Interviewer: The target is a Rap1a immunity protein domain-containing protein from Hyphomicrobiales: MTAGVVMEKMKPKELYSYVYGIVEGMAYARFRKDTVAAGAKTETGMTCIYNWFFSGNGKSYADITAAFRKYPEHGPPVIVAALIKKKCGE

The starting antibody Fv, numbered sequentially along its heavy (HC) and light (LC) chains, is: VH: EVQLLESGPGLVKPSQTLSLTCTVSGGSLSSFHTYSSWIRQHPGKGLEWIGYIFYSGTTNYNPSLKSRVAMSVDTSKNQFSLTLSSVTAADTAVYYCARFVSILSPTAIWGQGTLVTVSS VL: DIQMTQSPSSLSASVGDRVTIACRASQSIGFFLNWYQQKPGKAPKLLIYAGDYLDSGVPSRFSGSGSGTDFTLTISSVRPEDFATYFCQQGFYAPFTFGQGTKVDIK

Designer: All structures and outcomes here are computed predictions, untested by experiment.

Interviewer: The first candidate has alanine in place of HC Tyr52, which rests on target Ser55, and glutamine in place of LC Ala50, whose backbone hydrogen-bonds to target Lys13. Is the interaction likely to be reinforced?

Designer: No, likely left about as is, so the starting design remains the reference. Ala52 has no stable contact, while Gln50 keeps the backbone bond, which presumably needs no particular side chain.

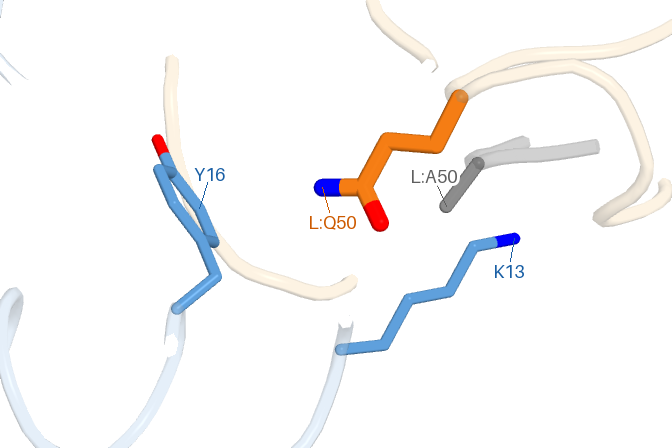
Glutamine in place of LC Ala50 near target Lys13 and Tyr16, with the old side chain gray, the new orange and the target blue. Here and below, any dashes link polar atoms that lie close in one sampled model; the text counts only contacts that most of the models share.

Interviewer: Next is arginine in place of HC His33, which hydrogen-bonds to target Glu24 and Tyr50, with aspartate in place of LC Tyr93, which lies against target Lys59. Should we expect a gain of binding?

Designer: Yes, a predicted gain, and this becomes the reference. Arg33 forms a salt bridge with Glu24 and leans on Tyr50, while Asp93 only grazes Lys59. The charge pair is a plausible cause, though the two mutations aren't separated.

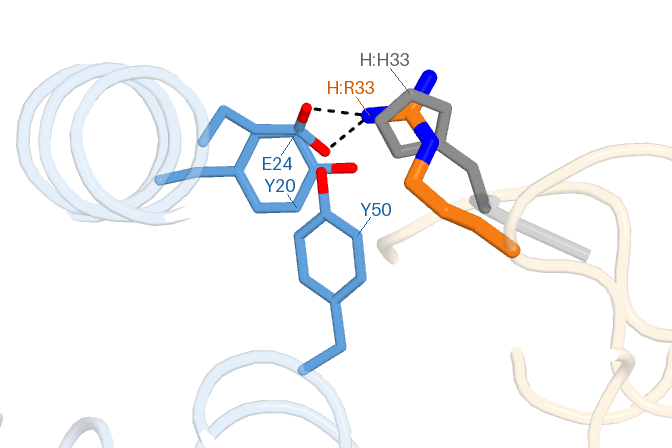
Arginine in place of HC His33, with target Tyr20, Glu24 and Tyr50.

Interviewer: LC Phe31 covers target Pro12, Lys13 and Tyr16. LC Phe92 covers target Gly58, Lys59 and Ala62, bonding backbone to backbone with the first two. With serine in place of Phe31 and glycine in place of Phe92, does predicted binding go down?

Designer: Yes, sharply, and the complex can't be placed reliably. Removing both rings probably strips away too much buried surface.

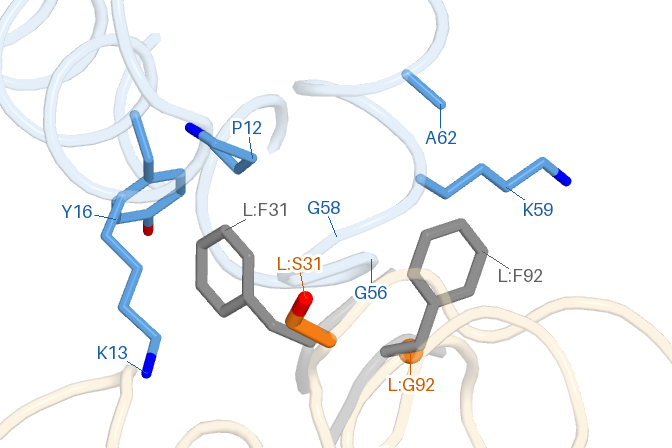
Serine in place of LC Phe31 and glycine in place of LC Phe92, overlaid on the reference pose near target Tyr16 and Gly58.

Interviewer: Take alanine in place of HC Ile103 and leucine in place of LC Phe32. Both original residues touch target Tyr16, and Phe32 also meets target Gly58 and Tyr61. Is the interaction likely to be reinforced?

Designer: No, likely badly undermined, with no dependable binding arrangement. The smaller side chains may leave a gap around Tyr16.

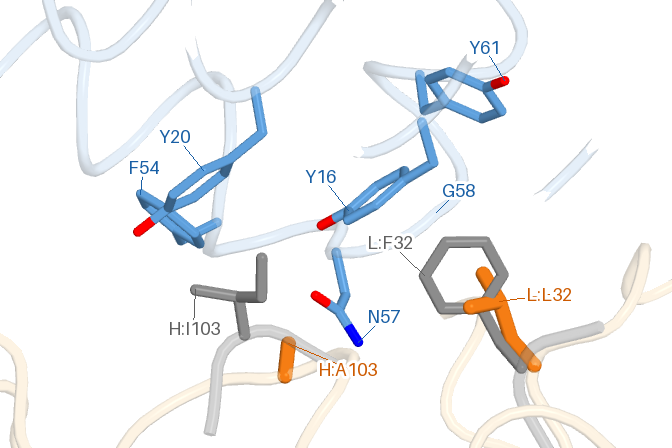
Alanine in place of HC Ile103 and leucine in place of LC Phe32, overlaid on the reference pose near target Tyr16 and Tyr61.

Interviewer: What about asparagine in place of HC Arg33, the partner of target Glu24 and Tyr50, with leucine in place of HC Ile103, beside target Tyr16? Is that a gain-of-binding candidate?

Designer: No, it is predicted to lose binding. Leu103 keeps Tyr16 and adds target Asn57, but short, neutral Asn33 only brushes the nearby aromatic rings. I suspect the missing salt bridge.

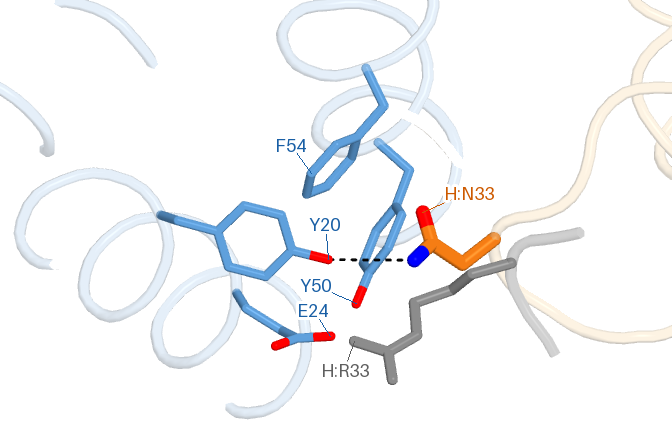
Asparagine in place of HC Arg33, with target Tyr20, Glu24, Tyr50 and Phe54.

Interviewer: HC Thr58, in CDR-H2, hydrogen-bonds to target Asn51. With leucine in place of Thr58, does binding go down?

Designer: No, predicted binding goes up instead, making this the reference. Leucine gives up the hydrogen bond but still lies against Asn51, and HC Phe54 shifts from that residue to the target's own Phe54. Added nonpolar surface may be worth more here than a polar bond that water can replace.

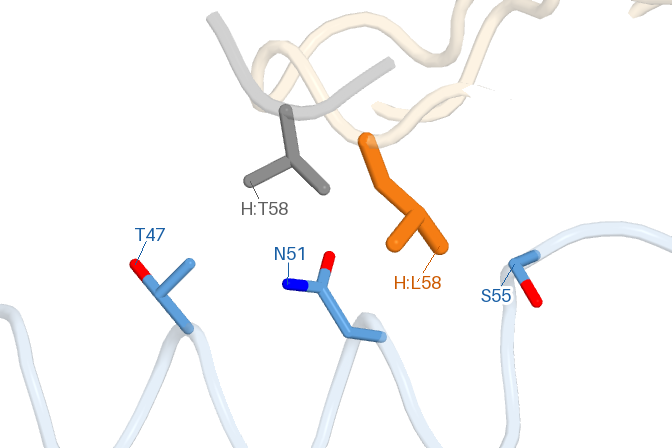
Leucine in place of HC Thr58, with target Thr47, Asn51 and Ser55.

Interviewer: Now glycine in place of HC Leu58, on target Asn51, and tryptophan in place of LC Phe96, on target Asn57. Is the interaction likely to be reinforced?

Designer: No, likely undermined. Glycine hardly reaches Asn51, and the bulkier tryptophan meets target Gly56 instead of Asn57. Either change could spoil the fit.

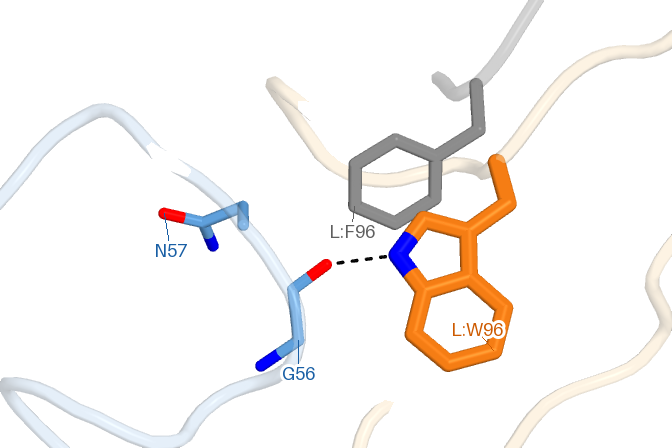
Tryptophan in place of LC Phe96, with target Gly56 and Asn57.

Interviewer: Consider threonine in place of LC Phe32, whose ring sits against target Tyr16, Gly58 and Tyr61. Should we expect a gain?

Designer: No, a large predicted loss, from this mutation alone. Threonine holds no lasting contact, and LC Phe96 loses target Asn57. The site seems to need a broad ring, which also fits the earlier leucine candidate.

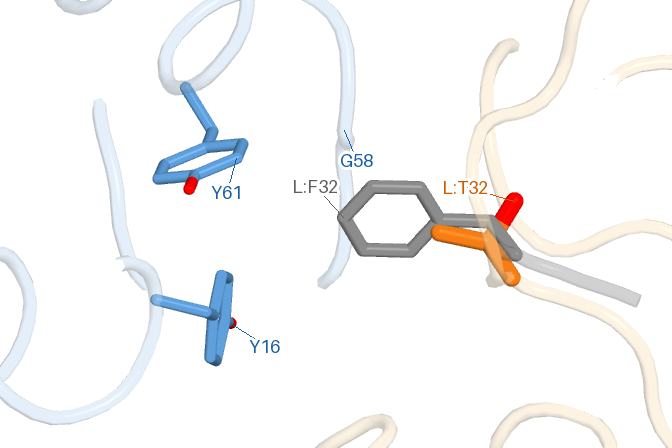
Threonine in place of LC Phe32, with target Tyr16, Gly58 and Tyr61.

Interviewer: HC Arg33 now engages target Tyr20, Glu24 and Phe54, while LC Phe92 covers target Gly58, Lys59 and Ala62. With tyrosine in place of Arg33 and serine in place of Phe92, does binding go down?

Designer: Yes, steeply in the prediction, which yields no trustworthy complex. Tyrosine can't supply the charge and serine can't supply the ring, so both may contribute.

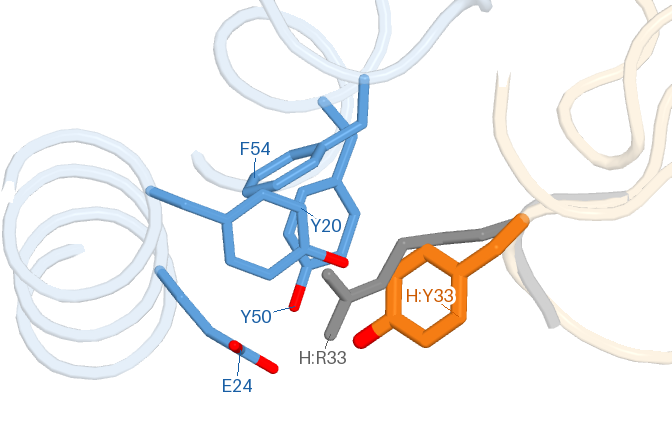
Tyrosine in place of HC Arg33, overlaid on the reference pose near target Tyr20, Glu24 and Tyr50.

Interviewer: Next come proline in place of HC Ile103, currently against target Asn57, and aspartate in place of LC Tyr53, against target Lys13. Is the interaction likely to be reinforced?

Designer: Yes, likely reinforced, and both carry forward into the new reference. Asp53 forms a salt bridge with Lys13, as neighboring LC Asp52 does. Pro103 keeps Asn57 and may stiffen CDR-H3. Charge pairing, rigidity or both could explain the gain.

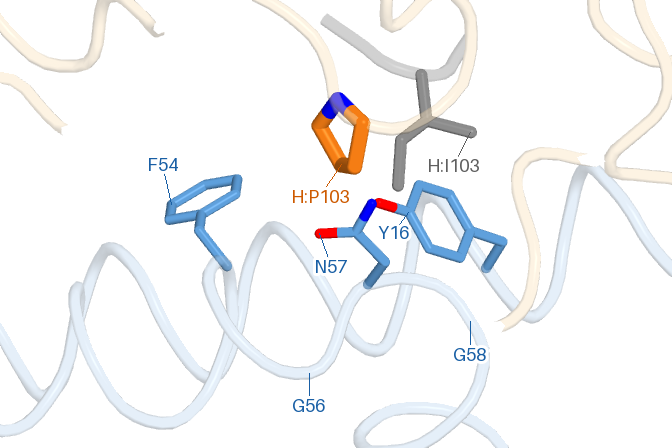
Proline in place of HC Ile103, with target Tyr16, Phe54 and Asn57.

Interviewer: HC Tyr52 hydrogen-bonds to the backbone of target Ser55, and HC Phe54 touches target Asn51 and Phe54. Does valine in place of Tyr52, with tryptophan in place of HC Phe54, gain binding?

Designer: No, it loses binding in the prediction. Valine makes no consistent contact, and tryptophan settles on target Thr47 and Tyr50. HC Arg33 loses its aromatic packing and HC Ser56 its bond to Asn51, so the larger ring may be displacing neighbors.

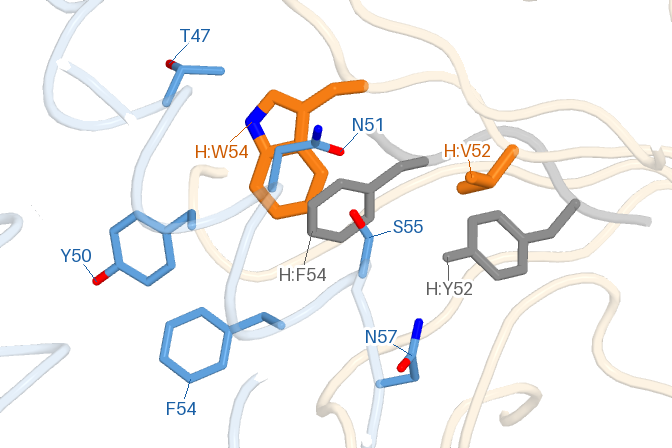
Valine in place of HC Tyr52 and tryptophan in place of HC Phe54, with target Thr47, Tyr50, Asn51 and Ser55.

Interviewer: Take glutamate in place of HC Leu104, on target Tyr16, and valine in place of LC Phe92, on target Gly58, Lys59 and Ala62. Does predicted binding go down?

Designer: Yes, it goes down. Glu104 hydrogen-bonds to target Tyr20 but sits near target Glu24, where like charges probably repel. Val92 retains only the backbone bond to Lys59.

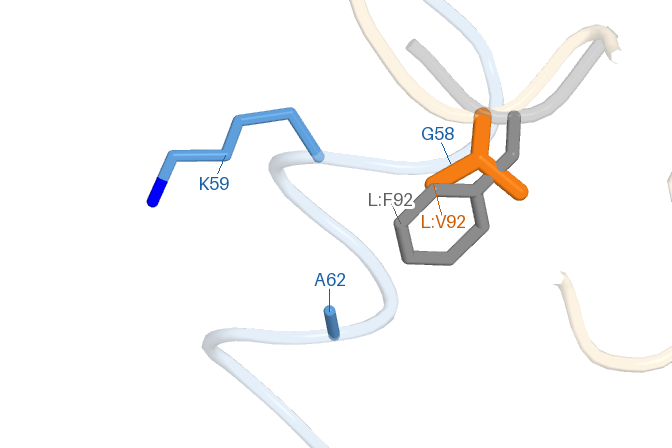
Valine in place of LC Phe92, with target Gly58, Lys59 and Ala62.

Interviewer: What of methionine in place of HC Leu58, on target Asn51, with glutamate in place of LC Phe92, over that same Gly58 to Ala62 patch? Is the interaction likely to be reinforced?

Designer: No, likely undermined. Methionine touches both Asn51 and target Ser55. Glutamate preserves both backbone bonds but no longer packs against Lys59 or Ala62, which may outweigh methionine's extra reach.

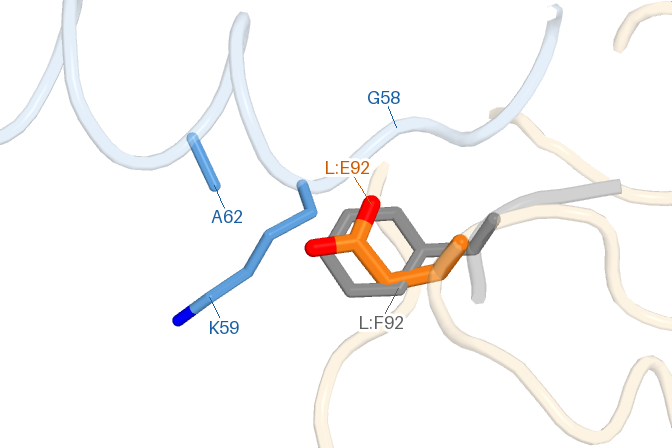
Glutamate in place of LC Phe92, with target Gly58, Lys59 and Ala62.

Interviewer: Then glutamine in place of HC Leu104, on target Tyr16, and proline in place of LC Ala50, backbone-bonded to target Lys13. Should we expect a gain?

Designer: No, a predicted loss. Glutamine still touches Tyr16, but Pro50 loses the bond, and LC Phe31 also lets go of Lys13. Proline may distort this loop, or polar glutamine may suit Tyr16 less well.

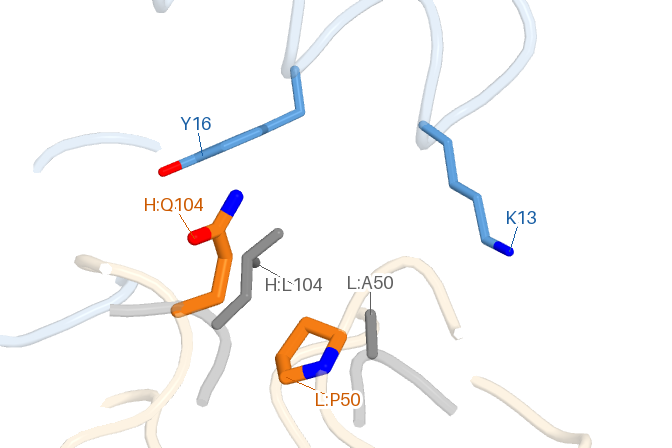
Glutamine in place of HC Leu104 and proline in place of LC Ala50, with target Lys13 and Tyr16.

Interviewer: With isoleucine in place of HC Leu58, on target Asn51, and valine in place of LC Phe92, on target Gly58, Lys59 and Ala62, does binding go down?

Designer: Yes, the predicted drop is large. Isoleucine still meets Asn51, but valine keeps only the backbone bond to Gly58, and HC Pro103 loses target Asn57. The missing ring probably matters, though the contacts don't explain why this drop exceeds that of the other valine candidate.

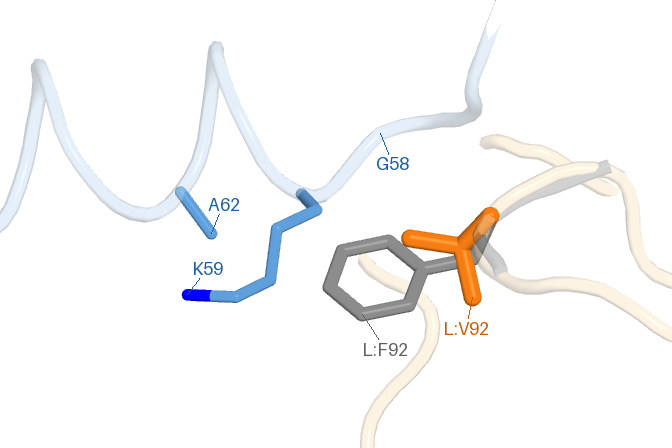
Valine in place of LC Phe92, with target Gly58, Lys59 and Ala62.

Interviewer: And glutamine in place of LC Phe92 by itself, at that same patch? Is the interaction likely to be reinforced?

Designer: No, likely undermined. Glutamine keeps both backbone bonds and adds another hydrogen bond to target Gly58, yet stops packing against target Lys59 and Ala62. This single mutation suggests that the ring's coverage counts for more than extra polar bonds.

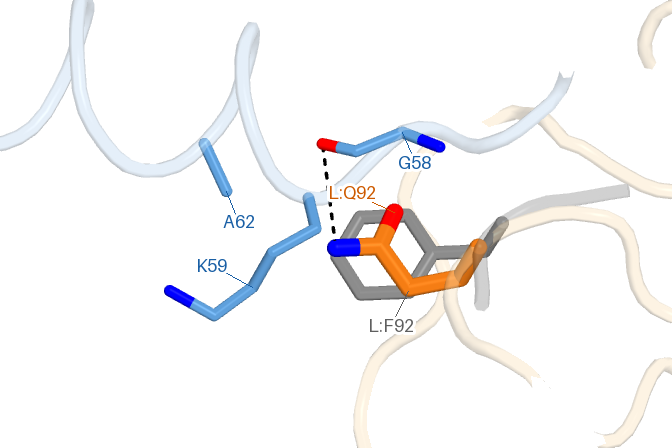
Glutamine in place of LC Phe92, with target Gly58, Lys59 and Ala62.

Interviewer: Consider methionine in place of LC Phe31, on target Pro12, Lys13 and Tyr16, with valine in place of LC Phe96, on target Asn57. Is that a gain-of-binding candidate?

Designer: No, it is expected to lose binding. Methionine keeps all three partners, while valine appears too short to reach Asn57. That points toward valine, although methionine may also fit less snugly than a ring.

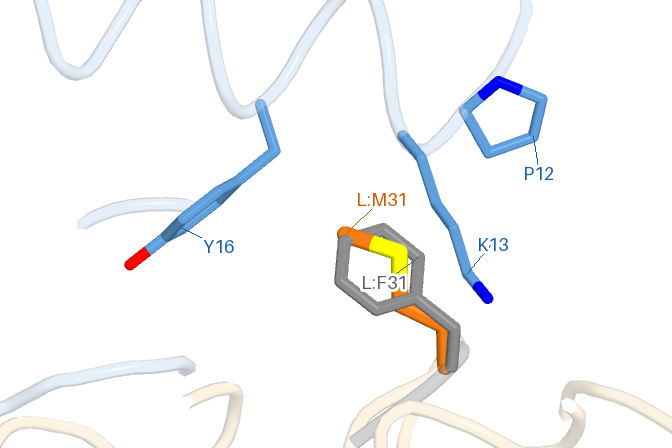
Methionine in place of LC Phe31, with target Pro12, Lys13 and Tyr16.

Interviewer: HC Tyr55 only skims target Thr47 and Tyr50, and HC Asn60 skims target Ser55. With isoleucine in place of Tyr55 and serine in place of Asn60, does binding go down?

Designer: Yes, predicted binding falls. Neither new residue holds a contact, and HC Arg33, Tyr35 and Phe54 each lose an interaction with target Phe54. These edge positions may help by supporting their neighbors.

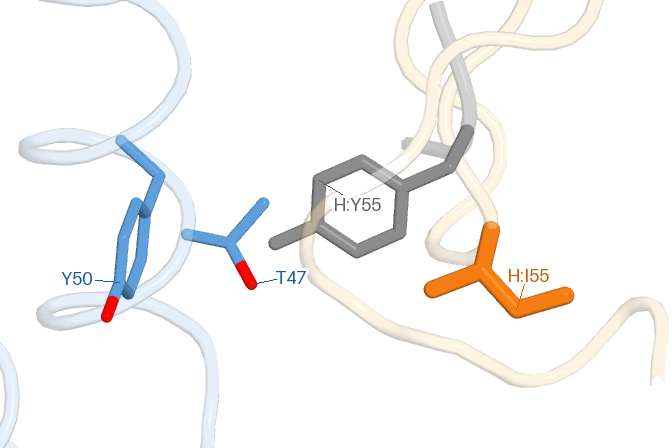
Isoleucine in place of HC Tyr55, with target Thr47 and Tyr50.

Interviewer: Which design comes out best overall?

Designer: The one with HC Arg33, Leu58 and Pro103 and LC Asp53 and Asp93. It is predicted to bind far better than the start, with moderate confidence in its interface.

Its sequence is: VH: EVQLLESGPGLVKPSQTLSLTCTVSGGSLSSFRTYSSWIRQHPGKGLEWIGYIFYSGLTNYNPSLKSRVAMSVDTSKNQFSLTLSSVTAADTAVYYCARFVSPLSPTAIWGQGTLVTVSS VL: DIQMTQSPSSLSASVGDRVTIACRASQSIGFFLNWYQQKPGKAPKLLIYAGDDLDSGVPSRFSGSGSGTDFTLTISSVRPEDFATYFCQQGFDAPFTFGQGTKVDIK

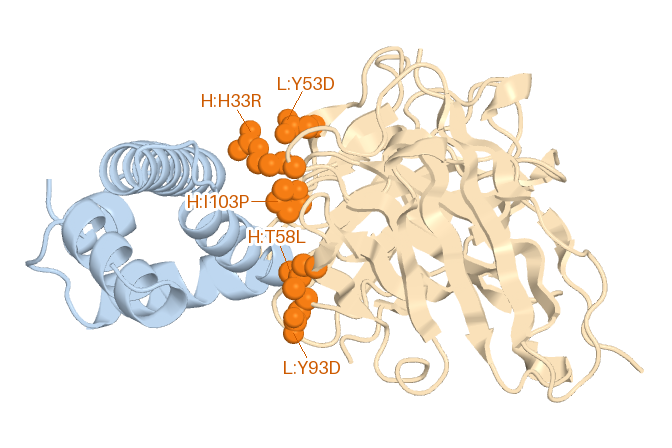
The final complex, with the target pale blue, the binder pale orange and side chains that differ from the start as orange spheres.

Interviewer: So what does this target want from a binder?

Designer: The predictions favor aromatic packing flanked by matched charges. The clearest preferences are phenylalanine at LC 32, against target Tyr16 and Tyr61, and at LC 92, across target Gly58, Lys59 and Ala62. Leucine at HC 58 suits target Asn51.

From paired mutations, and so less certainly, they favor arginine at HC 33 for target Glu24, aspartate at LC 53 for target Lys13, and proline at HC 103. They also favor keeping HC Phe54 and Leu104 and LC Phe31 and Phe96.

They argue against trading the LC rings for small or polar side chains and, more tentatively, against tryptophan at HC 54 or LC 96, proline at LC 50, and negative charge near target Glu24.